The binder covers a patch of loops and neighbouring helices on a DUF4325 domain-containing protein from Clostridium, where aromatic side chains lie among polar and charged groups.

Target sequence: MKIINLGKCKKSESKVLSGRDVGIKWRKNFELNKIDNLDDEIEIIVPDDLYSINISFFLGLFGDSVRALGAEGFKNKYKFKCDDFLKKNIDKYIDKALRTSDILKG

Starting minibinder, 80 residues: NSLIKNRGPIIIKDGKTLIIDAELSEKSSKKLKKFLKELAKEQGVILSGGGPYAKVAENVEEKKAERLASLIEDKIEELQ

The predicted pose of the binder on its target:
């Protein structure tokens, strides 16, 4: 089992992760394309001092994983350790990754 | 001695007052107002103001202010 702490992605004093390009850069850093081909579950830790994750950052970091694994596959593989506010946001972002990309790439 | 934090279309003053500073079409502004009304109901906060530089929330905790700002930023990005 692998553990990824999103606290590493914070800029300076920011309490929010934002920016699609920032998400894409961290996707590469974490090697999520390789991880998505493994059977391992991934624990995603959102530390208490990280208050929110914007949709553009989520889509840059995880959008390709959601599209590759499907909503249920993504949720089964990526276990977010965060409060209900963030879990509800992440559920909305998963749905958006499958619909709003309007990028019918598969 | 106010601490002002600028996050693109959202300004957070003293960690607890949110101000929207975004130029939106009339149609997008109507949609944003509807979203803010629903958000206020869901979050149990008082939202006030309208138009550019509208004060959205007042006297919320820093964590809640940042979370509201994040939700509003996402909606504004969708409307643009």
């Amino acid at each position: 089992m692998k553990i990824i702490n999103l606290g590493k992605c914070k800029k300076s004093e920011s309490k929010v992760l934002s920016g699609r390009d920032v998400g894409i850069k961290w996707r590469k850093n974490f090697e999520l394309n390789k991880i998505d081909n493994l059977d391992d579950e991934i624990e995603i830790i959102v530390p208490d001092d990280l208050y929110s994750i914007n949709i553009s950052f989520f889509l840059g970091l995880f959008g390709d994983s959601v599209r590759a694994l499907g909503a249920e596959g993504f949720k089964n593989k990526y276990k977010f350790k965060c409060d209900d506010f963030l879990k509800k946001n992440i559920d909305k972002y998963i749905d958006k990754a499958l619909r709003t990309s309007d990028i019918l790439k598969g | 001695n106010s601490l002002i934090k600028n996050r693109g279309p959202i300004i957070i003053k003293d960690g607890k007052t949110l101000i929207i500073d975004a130029e939106l079409s009339e149609k997008s502004s109507k949609k944003l107002k509807k979203f803010l009304k629903e958000l206020a109901k869901e979050q149990g906060v008082i939202l006030s103001g309208g138009g550019p530089y509208a004060k959205v929330a007042e006297n919320v905790e820093e964590k809640k202010a940042e979370r509201l700002a994040s939700l509003i930023e996402d909606k504004i990005e969708e409307l643009q």

The binder meets this patch with its second helix, which runs from target Tyr51 past Phe85 and Asn54 to Ile55 and Lys96. All structures and effects on binding here are computed, not measured. Each round makes substitutions in the reference, the best design so far.

What does R67E/E73Q/E78F do to the starting design?

It ranks worse. In the reference, binder Arg67 hydrogen-bonds to the target's Tyr51 backbone, rests against Tyr51 and Phe85, and forms a salt bridge with Asp83. Binder Glu73 and Glu78 pair with target Asn54 and Lys96, respectively. The variant cannot be placed reliably, so repulsion between its Glu67 and target Asp83 is only a plausible cause.

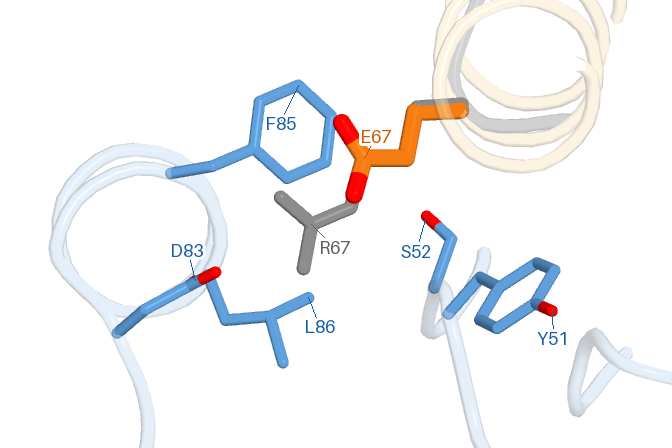
R67E overlaid on the earlier pose, with the old side chain gray, the new one orange, and target residues including Tyr51, Asp83 and Phe85 blue. Throughout, dashed lines are the polar contacts of just the one model drawn; the text goes by what most predictions agree on, which may be fewer bonds.

How does R7W/E62D/L71I fare?

This set is predicted to destabilize the complex. Binder Arg7, on the first strand, only grazes target Val16 and Asn54, while Glu62 and Leu71 on the second helix lean on target Tyr51 and Phe85. A shorter acid or a differently branched side chain might fit less well, but there is no dependable pose to confirm it.

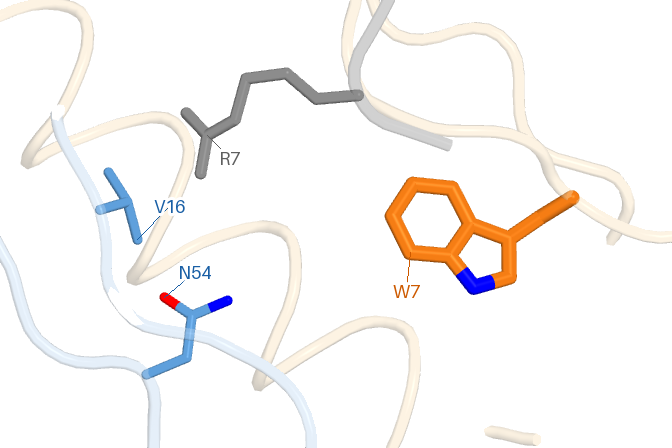
R7W overlaid on the earlier pose, near target Val16 and Asn54.

What about E66Y alone?

The modelled interaction gets stronger, and Tyr66 joins the reference. Like the glutamate it replaces on the second helix, it lies against target Lys15 and Tyr51. A ring probably offers more surface to the lysine's hydrocarbon stem and the target's own ring.

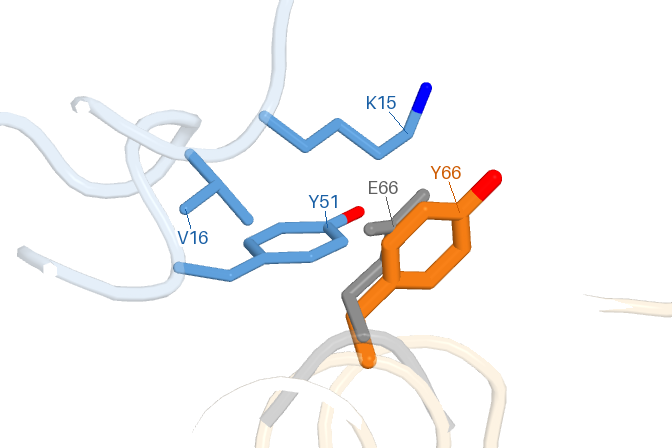
E66Y beside target Lys15, Val16 and Tyr51.

What follows from T17I/G50L/D74N?

The round is computed to be favorable, and all three are kept. Binder Asn74 preserves the aspartate's hydrogen bonds to the target's Ile55 backbone and Tyr93, though it no longer rests on Asn54. Binder Glu62 gains a hydrogen bond to target Tyr51. A neutral amide may be easier to bury beside an isoleucine, but the new strand residues, which make no lasting target contact, could contribute indirectly.

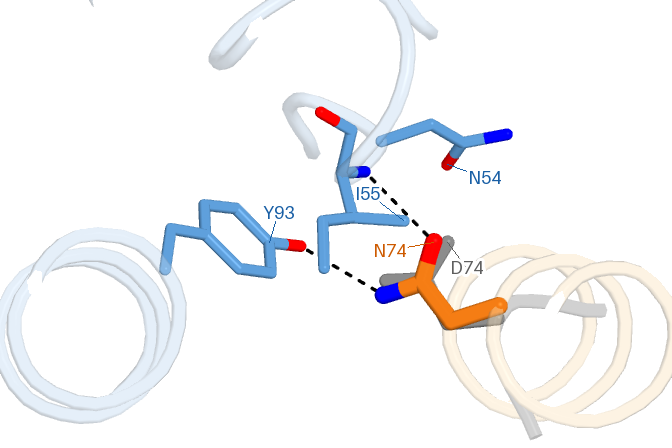
D74N with target Asn54, Ile55 and Tyr93.

What happens with L71F?

It ranks far worse. Binder Leu71 sits against target Phe85, and with phenylalanine there the binder finds no convincing placement. This substitution alone is responsible, perhaps because the rigid ring cannot fit where leucine does.

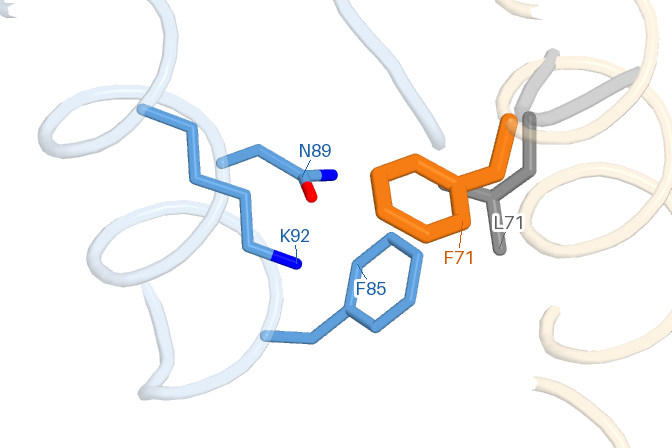
L71F near target Phe85, Asn89 and Lys92.

How does E62D/L71R/E78Y compare?

The modelled interaction gets much weaker. The binder's shorter Asp62 loses the hydrogen bond to target Tyr51 and hardly reaches it, while Arg71 brings a charge against target Phe85. Either could outweigh the new packing of binder Tyr78 against target Lys96 and binder Glu77 against target Ile55.

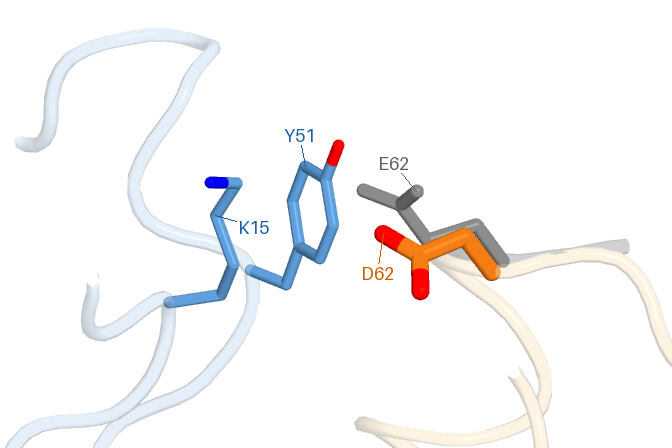
E62D with target Lys15 and Tyr51.

And E62W/S70Y/N74Y?

These are predicted to be severely damaging. In the reference, binder Ser70 hydrogen-bonds to target Ser52 and Asn54, and the other two positions bond to the target's Tyr51, Ile55 backbone and Tyr93. Bulky rings probably crowd these close polar contacts, although the variant's position is too uncertain to tell.

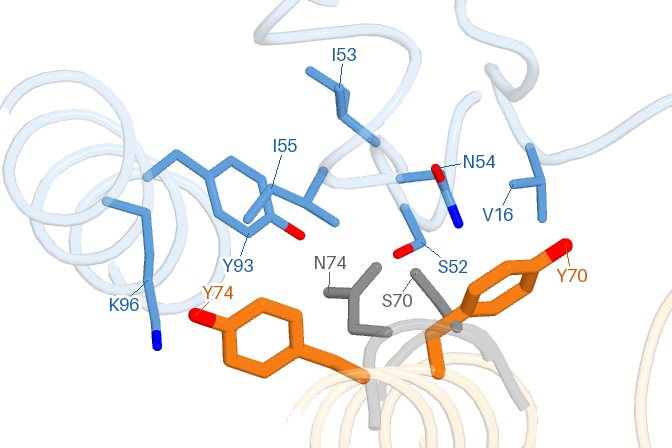
S70Y/N74Y among target residues including Ser52, Asn54, Ile55 and Tyr93.

What is the effect of E73R/N74L/E77M?

It is computed to be unfavorable. Binder Leu74 and Met77 both lie against target Ile55, the leucine also meeting target Lys92, but the hydrogen bonds from binder positions 73 and 74 disappear. The binder shifts: its Glu62 loses the bond to target Tyr51, its Arg67 stops packing there, and its Ser70 trades target Ser52 for Asn89. Nonpolar contact seems a poor exchange for bonds that may hold the helix in register.

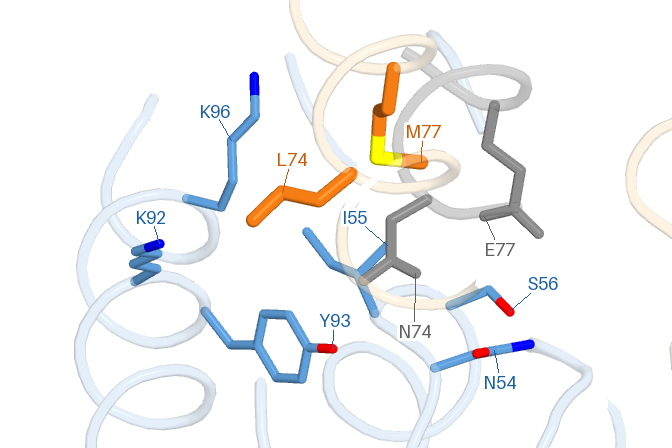
N74L/E77M near target Asn54, Ile55, Lys92 and Tyr93.

Where does K63W/R67Q rank?

Far worse than the reference. Binder Lys63 and Arg67 both normally touch target Tyr51, and the variant gives no trustworthy pose. Glutamine cannot form a salt bridge with target Asp83, and tryptophan may be too bulky, but their effects cannot be separated.

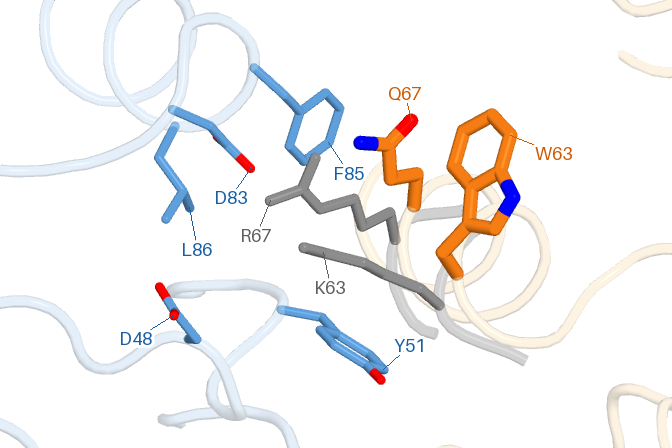
K63W/R67Q near target Asp48, Tyr51, Asp83 and Phe85.

What does R67L/E78D bring?

The pair is predicted to destabilize the complex greatly. Binder Glu78 now only brushes target Lys96, so suspicion falls on Leu67, whose side chain can supply neither arginine's hydrogen bond nor its charge. No reliable placement is available to check this.

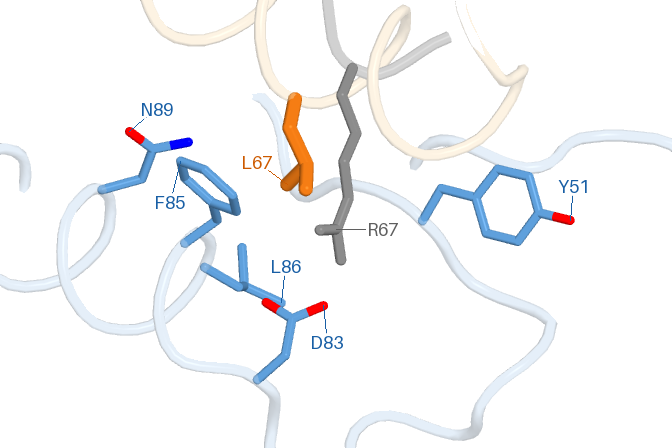
R67L with target Tyr51, Asp83, Phe85, Leu86 and Asn89.

How does the design respond to P9E/K13E?

It ranks better, and both substitutions enter the reference. Binder position 9, on the first strand, and position 13, in a loop, have no persistent contact with the target before or after. The contacts do not explain the gain.

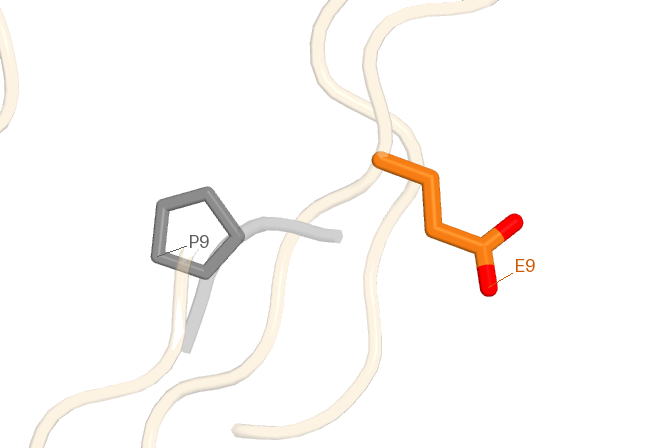
P9E, with the old binder overlaid on the new pose and no target residue close enough to draw.

What comes of K63R/R67H/E78L?

A much weaker modelled interaction, with no dependable pose. Histidine is shorter than arginine and mostly neutral, so binder position 67 probably cannot span the target's Tyr51 backbone and Asp83. The other substitutions, near target Tyr51 and Lys96, may add to the loss.

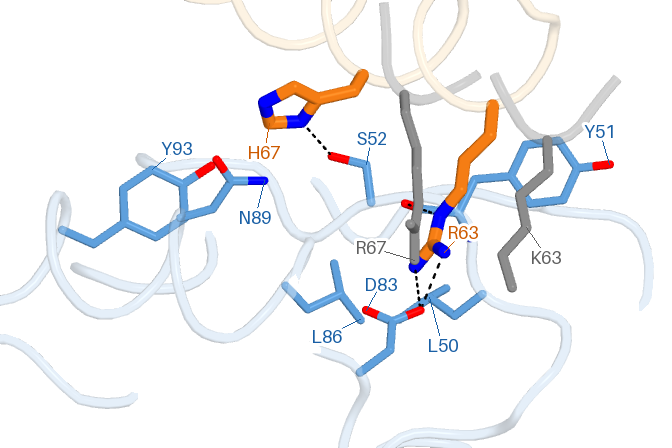
K63R/R67H among target residues including Tyr51, Ser52 and Asp83.

What about N6H/G8I/E77D?

This round is predicted to be advantageous and is carried forward. Binder positions 6 and 8, on the first strand, still make no regular target contact. Where binder Glu77 skims target Ile55 and Ser56, Asp77 skims only Ile55. Such small differences leave the cause open.

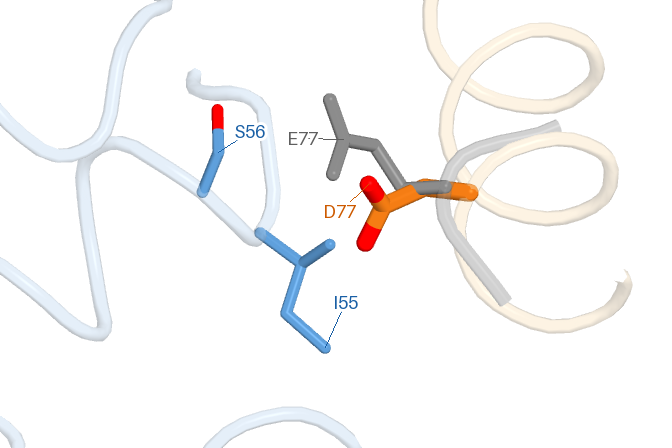
E77D beside target Ile55 and Ser56.

How does K63N/L71V turn out?

It is computed to be highly unfavorable. Binder Asn63 still meets target Tyr51, and Val71 still meets target Phe85. Both side chains are shorter than before, so looser packing is possible, though the partners are unchanged.

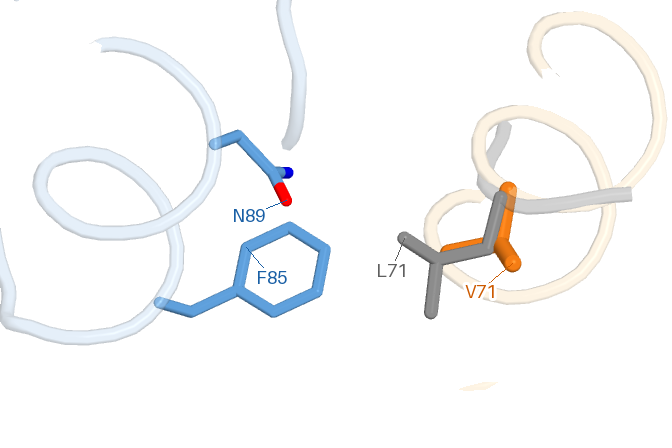
L71V with target Phe85 and Asn89.

What does S28A/L71E/D77E do?

It ranks far worse. Binder Glu71 stays against target Phe85 and adds a hydrogen bond to Asn89, but partly burying an acid may cost more than that bond returns. Binder Ala28, on the first helix, makes no sustained contact, and Glu77 only grazes target Ile55 and Ser56, making position 71 the likeliest cause.

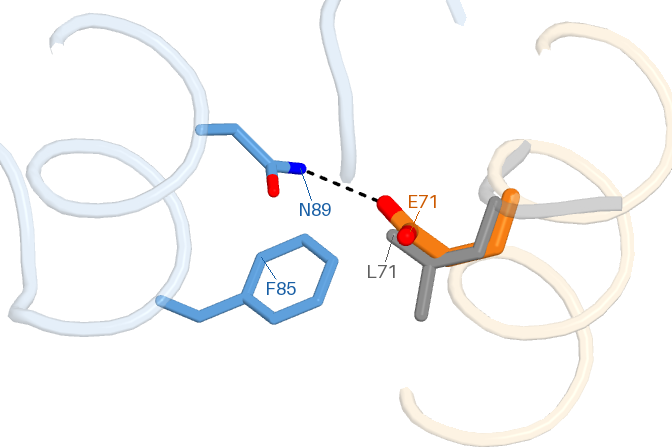
L71E beside target Phe85 and Asn89.

And N74Y on its own?

It is predicted to be very damaging. Binder Tyr74 lies against target Ile55, Lys92 and Tyr93 but lacks asparagine's hydrogen bonds. Binder Asp77 gains a salt bridge with target Lys96, yet target Tyr51 loses its bond to binder Glu62 and its packing with Arg67, and target Ser52 loses its bond to binder Ser70. The large ring seems to disturb the seating of the whole helix.

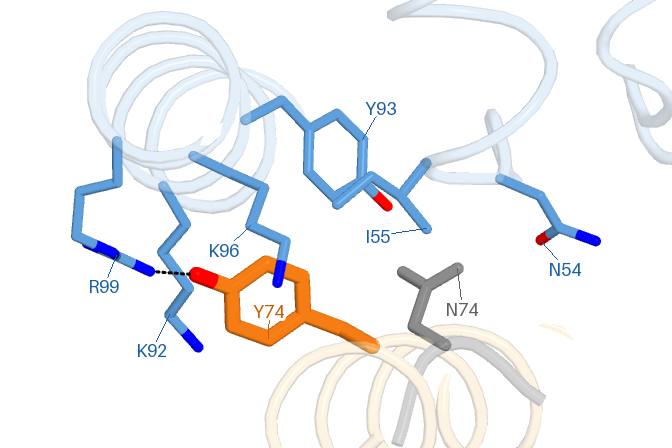
N74Y among target residues including Ile55, Lys92, Tyr93 and Lys96.

Which design is best overall?

The one carrying N6H/G8I/P9E/K13E/T17I/G50L/E66Y/D74N/E77D, which ranks far better than the start and has a confidently predicted interface.

Final sequence: NSLIKHRIEIIIEDGKILIIDAELSEKSSKKLKKFLKELAKEQGVILSGLGPYAKVAENVEEKKAYRLASLIENKIDELQ

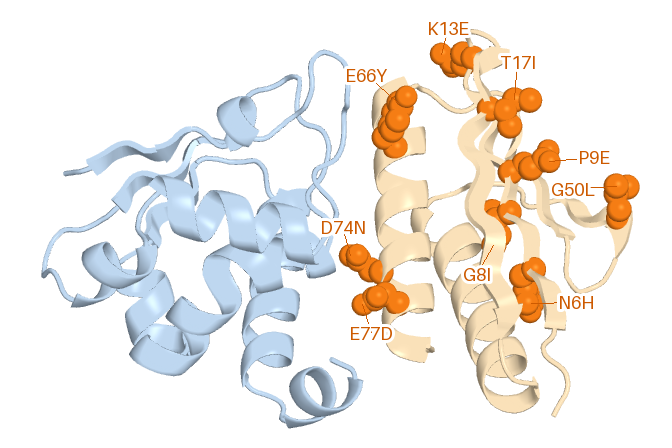
The final complex, with the target pale blue, the binder pale orange, and side chains that differ from the start as orange spheres.

What does this target want from a binder?

The predictions favor one helix that combines packing with well-placed hydrogen bonds. Around target Tyr51, they favor binder Glu62, Lys63 and an aromatic Tyr66, which also covers target Lys15 and Val16 and is the only substitution shown to help by itself. Binder position 67 appears to need arginine's reach and charge to link the target's Tyr51 backbone with Asp83, and position 71 suits leucine against target Phe85. Binder Ser70 and Glu73 supply polar partners for the target's Ser52 to Asn54 loop, while a compact Asn74 bonds to its Ile55 backbone and Tyr93.

The predictions disfavor phenylalanine at binder position 71 and tyrosine at 74. Every other replacement of Leu71, and every replacement of Glu62, Lys63 or Arg67, also ranks worse, though always alongside other substitutions. Changes away from the interface can be advantageous in the model, but extra packing that costs these hydrogen bonds is best avoided.